# Fitting a minibinder to a SnoaL-like domain-containing protein

How does a small helical protein grip a surface where greasy and charged groups sit side by side? This site on a SnoaL-like domain-containing protein presents phenylalanines, a leucine and a proline next to lysine, aspartate and arginine. Covering hydrocarbon is generally favorable, while stripping water from a charge is costly unless it finds a new partner.

Target sequence: MLSNDQKNTVLAATTAASQQWQAAFNAGNAALCAAQYEPTATMHARPFGTFTGTTEIQAFWQKLIADGFSDVEYLDPTIEVVDATSAVLTSGWKMNNAQGVIHKELWVLQADGTAKLRVDDFEAMS

Starting binder sequence: MSRAMRALLEYVQSGKLENQKVILKVASVVYASRGREEVVRRLGKEVRKFRREGEYDIADQVEALAEAFAEETGLLEEFRRYLSQ

The predicted pose of the binder on its target:
Amino acid sequence: MLSNDQKNTVLAATTAASQQWQAAFNAGNAALCAAQYEPTATMHARPFGTFTGTTEIQAFWQKLIADGFSDVEYLDPTIEVVDATSAVLTSGWKMNNAQGVIHKELWVLQADGTAKLRVDDFEAMS
Amino acid sequence: MSRAMRALLEYVQSGKLENQKVILKVASVVYASRGREEVVRRLGKEVRKFRREGEYDIADQVEALAEAFAEETGLLEEFRRYLSQ
């Protein structure tokens, strides 16, 4: 059974890391966006493609920023703690010229107490 | 979704296109459209919008995809009409 302390630890780390990703994107900093991912993370960035590892993930965020995507905001985010080290975030999102959904962000607590993305599955819908 | 609409969607999702705005706009139009005629109409409108915004390179890329789609589906005259509005 998962204790309240374990839930709160994972929830806080996930919340902080998600906010760091959003701040990085809104600052146009693709390297800091990629820093929120595990080195072997998988990102399904629909309809753009699937990217594995932080090198490919950074290149994608850099390309998106360079193409003029900006000003991300999450719409009604929900974080569900699923075990002592993991949480799943789902949300809607919007940008200056796009909007869509986060189907699943699997955030995983690291040895240093931070959370990082292992799986990121989102969809741009318009 | 018609075979032509599916083929267009597969092409823009193939990884061959460099500009993410082109991928997003074409994919979103295909997903939102009931049929081939609506795809042609919406893409023509988007080309005109990109041109009004000064996004000429993006507009040219969307136009080329829309023209190929319209030619394959027998809607080239309809597409050109929407481009000229």

All structures and effects on binding here are computed rather than measured, and may be mistaken. Each trial mutates the incumbent, the best design so far, and is compared with it.

## The patch around target F48 and D67

Problem: Trial 1 makes Q13→E in the binder's first helix and N19→D in the following loop. What do two acidic side chains do here?

Solution: Predicted binding is reduced, so the starting design stays. Binder Q13 originally rests against target P47, while N19 grazes target D67. Repulsion from D67 is plausible, but the variant cannot be placed reliably, leaving its contacts unknown.

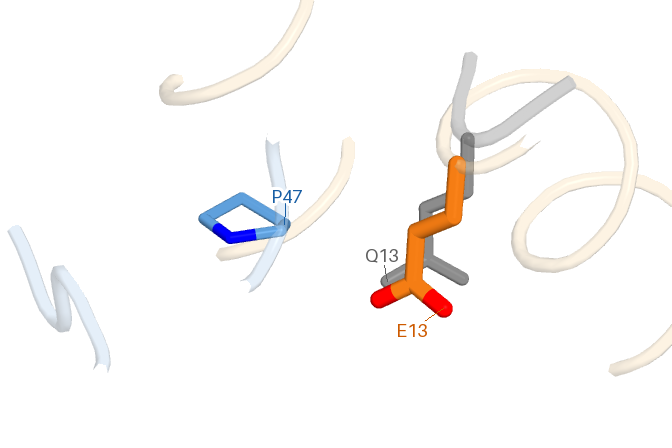
Q13→E beside target P47, with the old side chain in gray, the new one in orange and the target in blue. Here and below, any dashes link polar atoms that lie close in one sampled model; the discussion ignores those that don't recur across predictions.

Problem: Trial 2 puts Q20→L and I23→M into the binder's second helix. How does this pair fare?

Solution: Predicted binding is essentially unchanged, and neither mutation is kept. Like glutamine, L20 lies against target F48, K63, L64, D67 and F69, with a backbone hydrogen bond to D67. M23 retains target F48 but gives up P47. Gains and losses elsewhere may cancel.

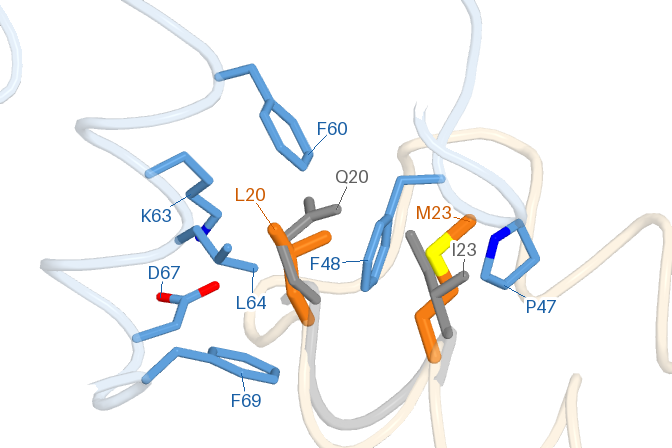
Q20→L and I23→M among target residues including P47, F48 and D67.

Problem: Trial 3 combines E18→A in the binder's loop with Q20→F. What follows?

Solution: Predicted affinity increases, making this the incumbent. F20 keeps glutamine's partners and also reaches target F60. Where E18 only brushed target K63 and D67, A18 forms a backbone hydrogen bond to K63. Either change could help, and this trial cannot separate them.

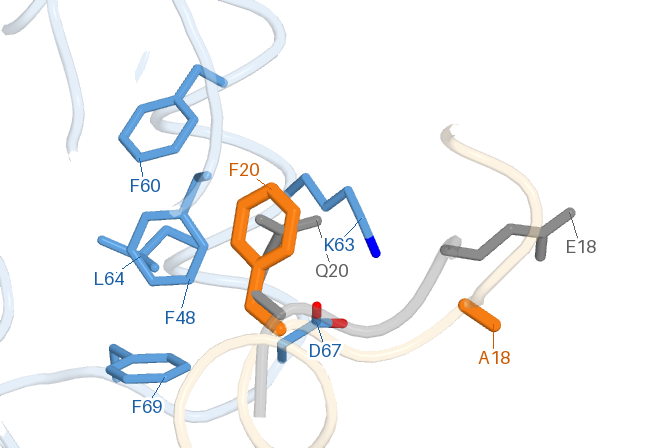
Q20→F and E18→A with target F48, F60, K63 and their neighbors.

Problem: What happens when trial 4 gives the binder Q13→M and F20→S?

Solution: Predicted binding is greatly reduced, and no dependable bound arrangement emerges. Methionine cannot reproduce the hydrogen bond that Q13 now makes to the backbone of target P47, and serine offers little to the hydrophobic patch under F20. Either loss may contribute.

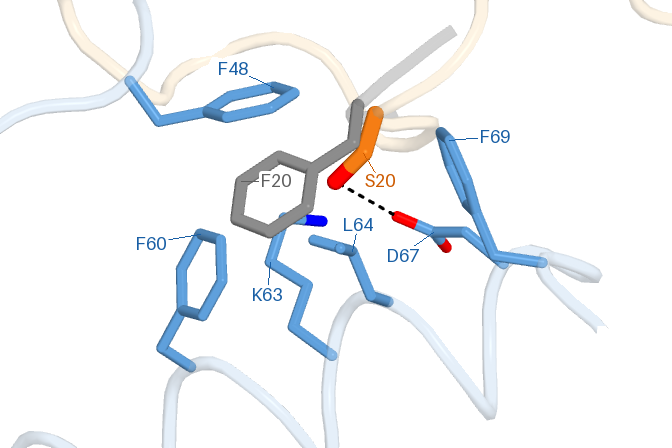
F20→S facing target F48, F60, K63, L64, D67 and F69.

## The second helix and the surface around target P47

Problem: Trial 5 removes a methyl group from the binder's second helix with A27→G. Does it matter?

Solution: Predicted binding is improved, and G27 is carried forward. Alanine sat against target P47; glycine scarcely reaches it, and binder Y31 now settles there, although binder F20 loses target F69. Glycine usually destabilizes helices, but here the extra room may allow a better fit around the proline.

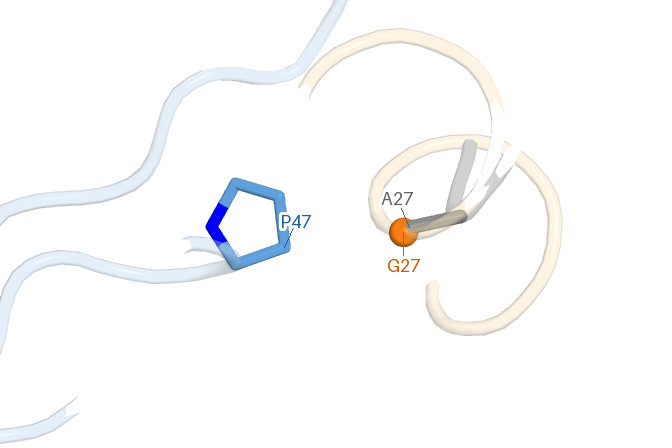
A27→G next to target P47.

Problem: Trial 6 returns binder position 20 to glutamine. What does F20→Q do alone?

Solution: Predicted affinity decreases sharply, so F20 stays. Q20 holds target K63, L64 and D67 but loses F48 and F60, while binder L24 leaves target S126. In this version of the helix, the ring appears important for engaging the target's aromatic residues.

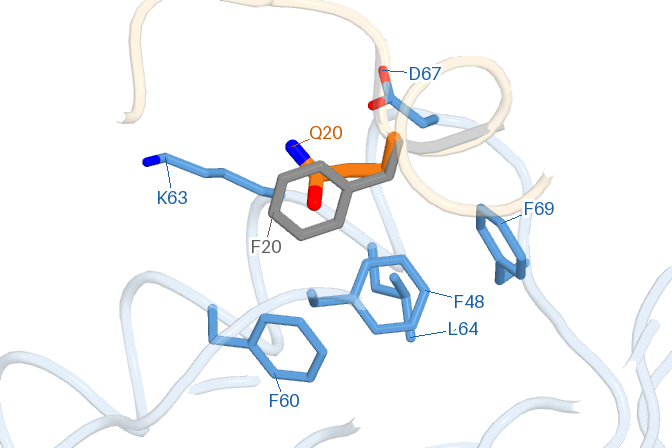
F20→Q amid target residues including F48, F60 and D67.

Problem: Trial 7 makes Y31→K, farther along the binder's second helix. How does lysine compare with tyrosine?

Solution: The result is a large reduction in predicted binding. K31 only skims target P47, and renewed contact between binder F20 and target F69 does not compensate. Aromatic faces stack well on proline, which a flexible, charged chain probably cannot imitate.

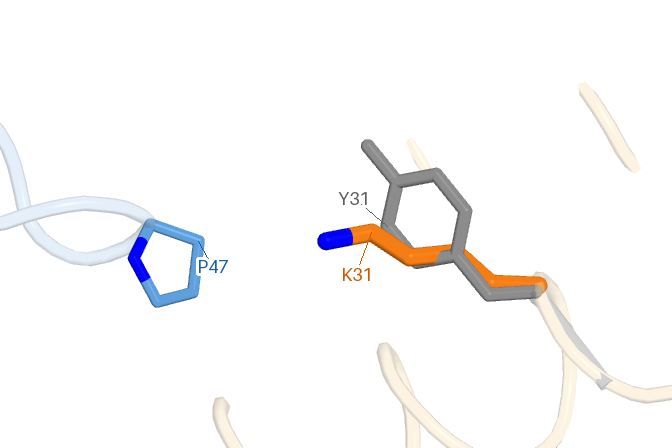
Y31→K at target P47, with the old binder overlaid on the new pose.

Problem: Trial 8 shortens a side chain on the same binder helix with K25→A. What is the effect?

Solution: Predicted affinity increases, and A25 joins the incumbent. Lysine hardly met target N97 and S126, and alanine merely grazes S126. Nearby, however, binder L24 gains target P47 and M125, and binder F20 regains target F69. Small, helix-friendly alanine may let its neighbors seat more closely.

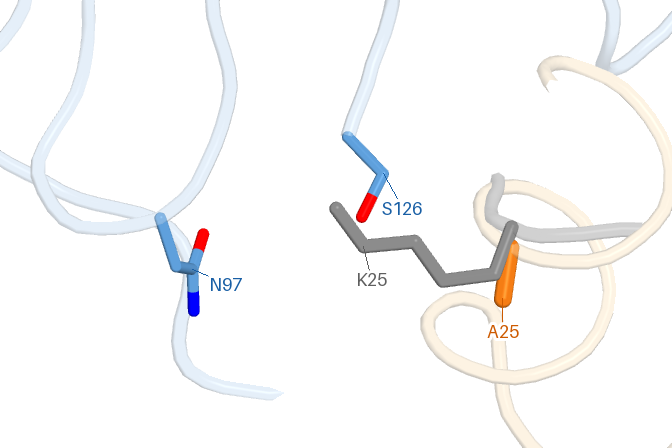
K25→A near target N97 and S126.

Problem: Trial 9 introduces opposite charges into the binder, Q13→K and N19→D. How does the design respond?

Solution: Predicted binding is strongly reduced. K13 lacks glutamine's hydrogen bond and close fit to target P47, while D19 brings negative charge near target D67. Binder L24 and Y31 also lose P47. Repulsion and looser packing are both credible causes.

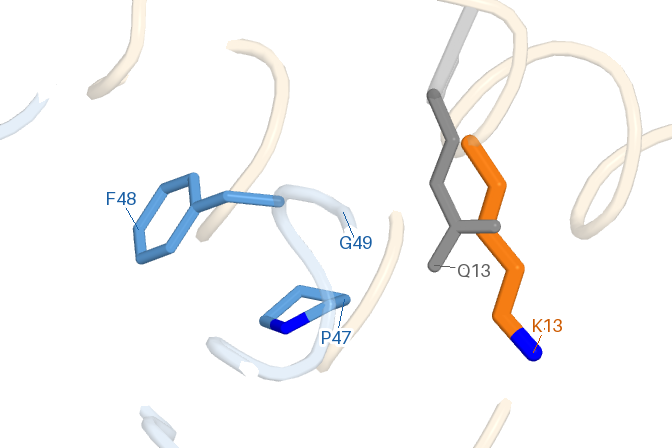
Q13→K alongside target P47, F48 and G49.

## The middle of the interface, across target F48 and F69

Problem: Trial 10 pairs F20→Q with I23→V in the binder. What do you expect?

Solution: Predicted binding is improved, and both mutations are kept. Q20 loses target F60 but, unlike in trial 6, touches F48 and F69. V23 meets target F48 just as isoleucine did. The smaller valine may help glutamine fit, but A25 has also arrived since trial 6, and the contacts alone do not explain the gain.

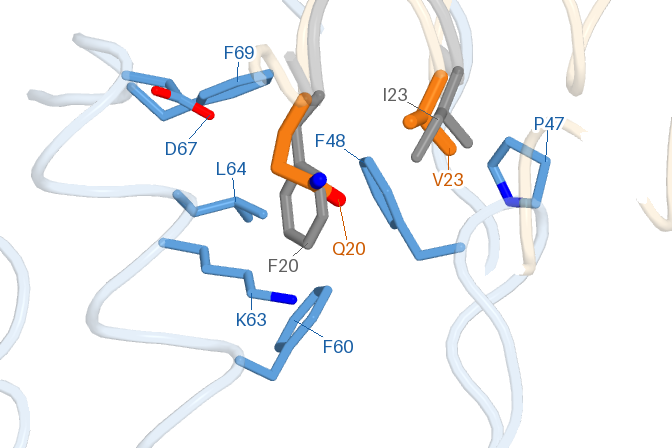
F20→Q and I23→V with target F48, F60, F69 and surrounding residues.

Problem: Trial 11 tries a polar ring in the binder, Q20→H. Which way does the prediction move?

Solution: Predicted affinity decreases, and Q20 remains. Histidine preserves glutamine's contacts, reaches target F60 and adds a hydrogen bond to target D67. These contacts do not account for the decline, though burying the polar ring might cost more than it returns.

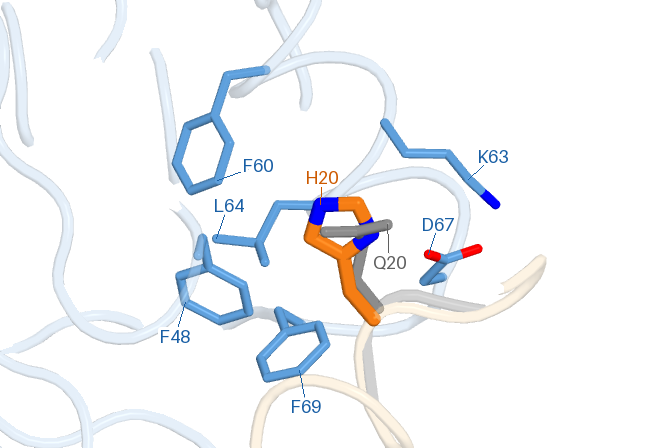
Q20→H among target residues including F48, F60 and D67.

Problem: What comes of K21→S and V23→M, both on the binder's second helix, in trial 12?

Solution: Predicted binding is much reduced. K21 lay against target F69, which serine hardly reaches. M23 still meets target F48, but binder N19 loses target D67. Lysine's hydrocarbon stem may be useful cover for F69, though methionine's bulk could also be responsible.

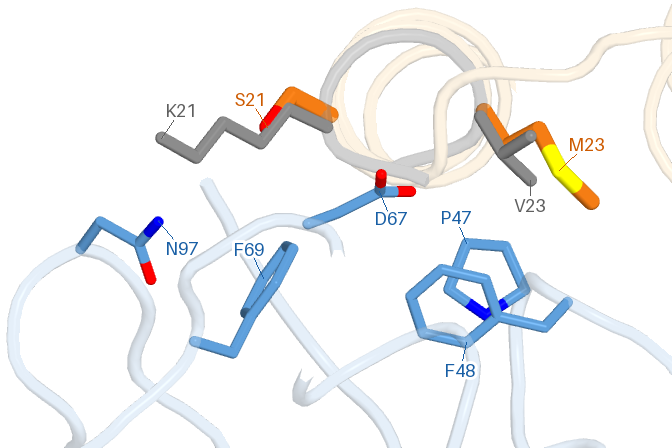
K21→S and V23→M with target P47, F48, D67, F69 and N97.

Problem: Trial 13 changes adjacent binder residues through Q20→I and K21→H. How does it compare?

Solution: There is a steep decrease in predicted affinity. I20 keeps glutamine's partners, and H21 retains target F69 while hydrogen bonding to the backbone of D67. The losses lie elsewhere: binder N19 leaves target D67, and E46 in the binder's third helix loses its hydrogen bond to target S126. The pair may subtly shift the binder.

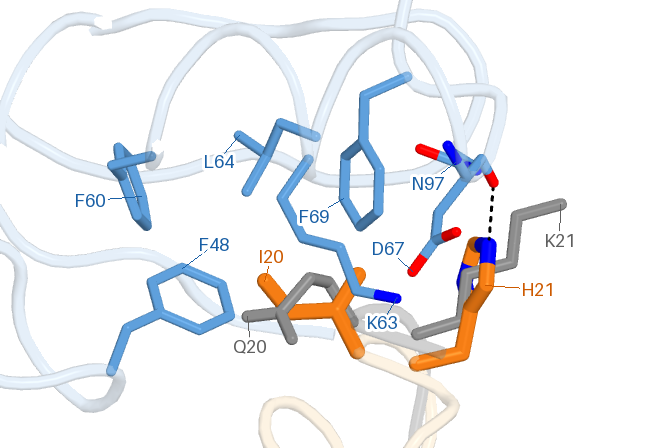
Q20→I and K21→H facing target F48, D67, F69 and nearby residues.

Problem: Trial 14 makes L24→Y in the binder's second helix. What does an aromatic side chain do there?

Solution: Predicted binding is severely reduced. Leucine nestles among target P47, F48, F69, A124, M125 and S126. Tyrosine may be too large or polar for that space, but without a trustworthy model of the bound variant, this remains an inference.

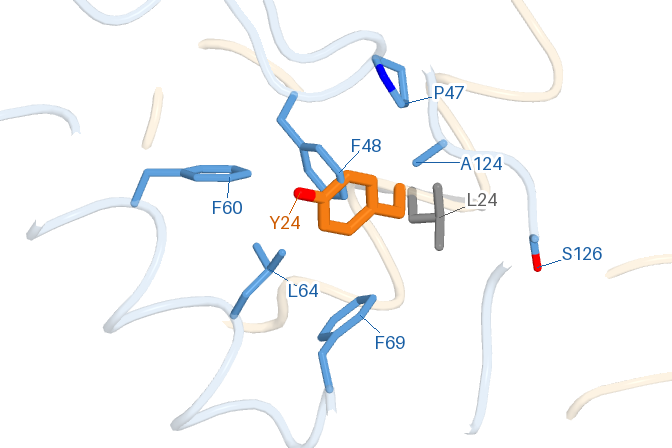
L24→Y overlaid on the earlier design's pose, near target residues including F48, F69 and A124.

Problem: Trial 15 swaps the same binder leucine for its isomer, L24→I. What results?

Solution: Predicted affinity again decreases greatly, so L24 stays. Isoleucine keeps leucine's other partners but misses target P47, and binder N19 loses target D67. With size and hydrophobicity so similar, the position of the branch probably matters.

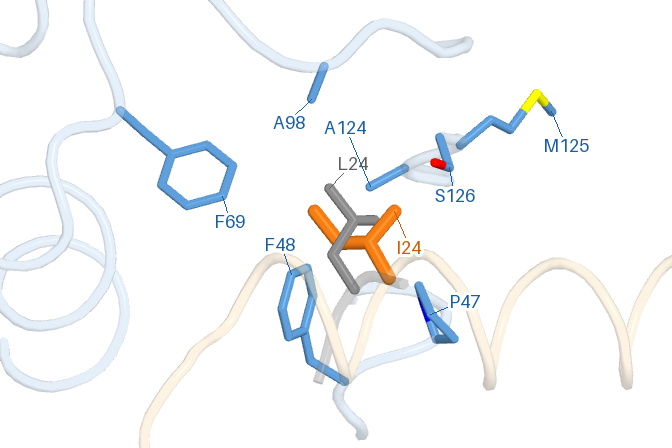
L24→I surrounded by target P47, F48, F69, A98, A124, M125 and S126.

## The target's P47 edge and the binder's loop

Problem: Trial 16 places a charge on the binder's second helix with V23→K. How is it received?

Solution: Predicted binding is reduced. Like valine, K23 contacts target F48, and it adds a hydrogen bond to the backbone of target P47, but the binder sits differently. Accommodating a long, charged chain may disturb the wider fit.

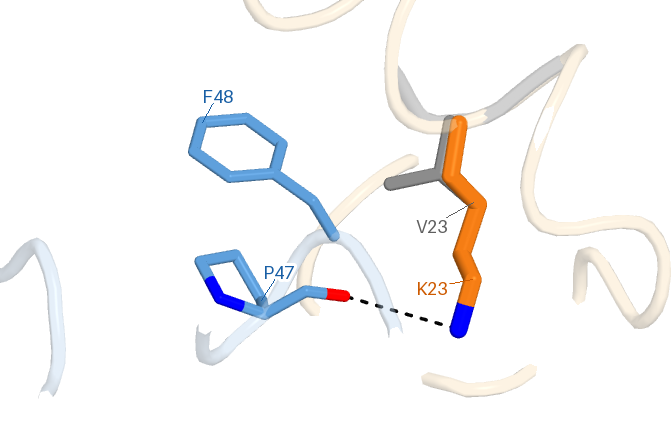
V23→K by target P47 and F48, with the old binder superimposed on the new pose.

Problem: Trial 17 gives the binder two short hydroxyl side chains, Q13→T and K21→S. What happens?

Solution: Predicted affinity decreases. T13 still touches target P47 but loses the hydrogen bond to its backbone and the contact with target F48. S21 gives up target F69 without finding a stable partner, and the binder shifts. Insufficient reach at either position could be the cause.

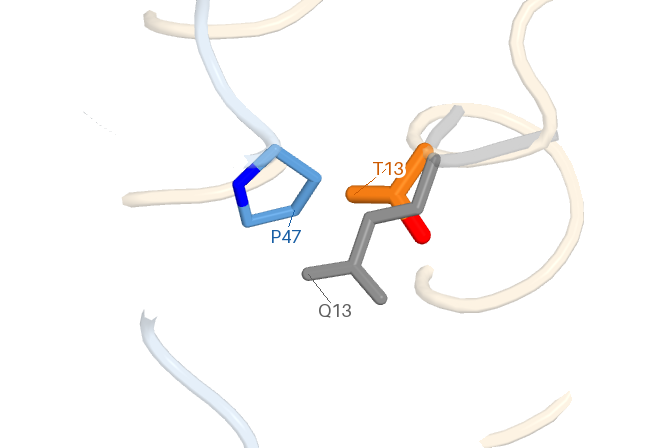
Q13→T beside target P47, with the old binder placed on the new pose.

Problem: Trial 18 makes A18→Q in the binder's loop. Does the longer side chain make a difference?

Solution: Predicted binding is about the same, and the incumbent stands. Alanine only grazes target D67, and glutamine only grazes target K63 and D67, suggesting that neither side chain contributes much.

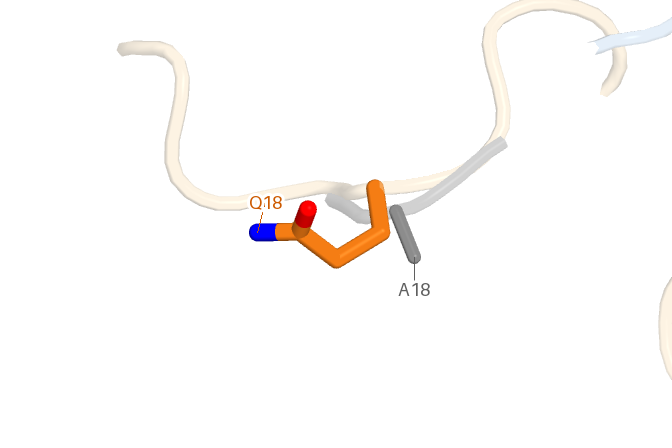
A18→Q, with no target residue near enough to be drawn.

## The interface as a whole

The best design is the one from trial 10. It differs from the start by E18→A, I23→V, K25→A and A27→G, with greatly improved predicted binding and a confidently modelled interface.

Final binder sequence: MSRAMRALLEYVQSGKLANQKVVLAVGSVVYASRGREEVVRRLGKEVRKFRREGEYDIADQVEALAEAFAEETGLLEEFRRYLSQ

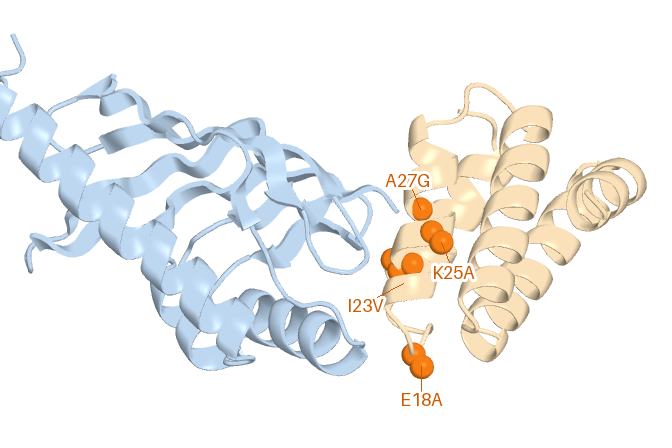
The final complex, with the target in pale blue, the binder in pale orange and side chains that differ from the start as orange spheres.

The predictions favor a helix lying across target P47, F48 and F69, anchored by leucine at binder position 24. They favor a compact hydrophobic residue at 23, an aromatic at 31 against target R46 and P47, and small residues at 25 and 27. Binder position 20 depends on context: phenylalanine is preferred in an earlier design with I23 and K25, while glutamine serves in the best design with V23 and A25.

Around that core, binder Q13 hydrogen bonds to the backbone of target P47, neutral N19 meets target D67, and the long K21 covers target F69, although these positions were mutated only in pairs. Binder E46 and K49 add hydrogen bonds to target S126.

The predictions argue against tyrosine or isoleucine at binder position 24, lysine at 23 or 31, histidine at 20 and, less certainly, an acid at 19 or a short side chain at 21. Overall, they favor side chains that let the whole helix settle over those that merely add a local hydrogen bond.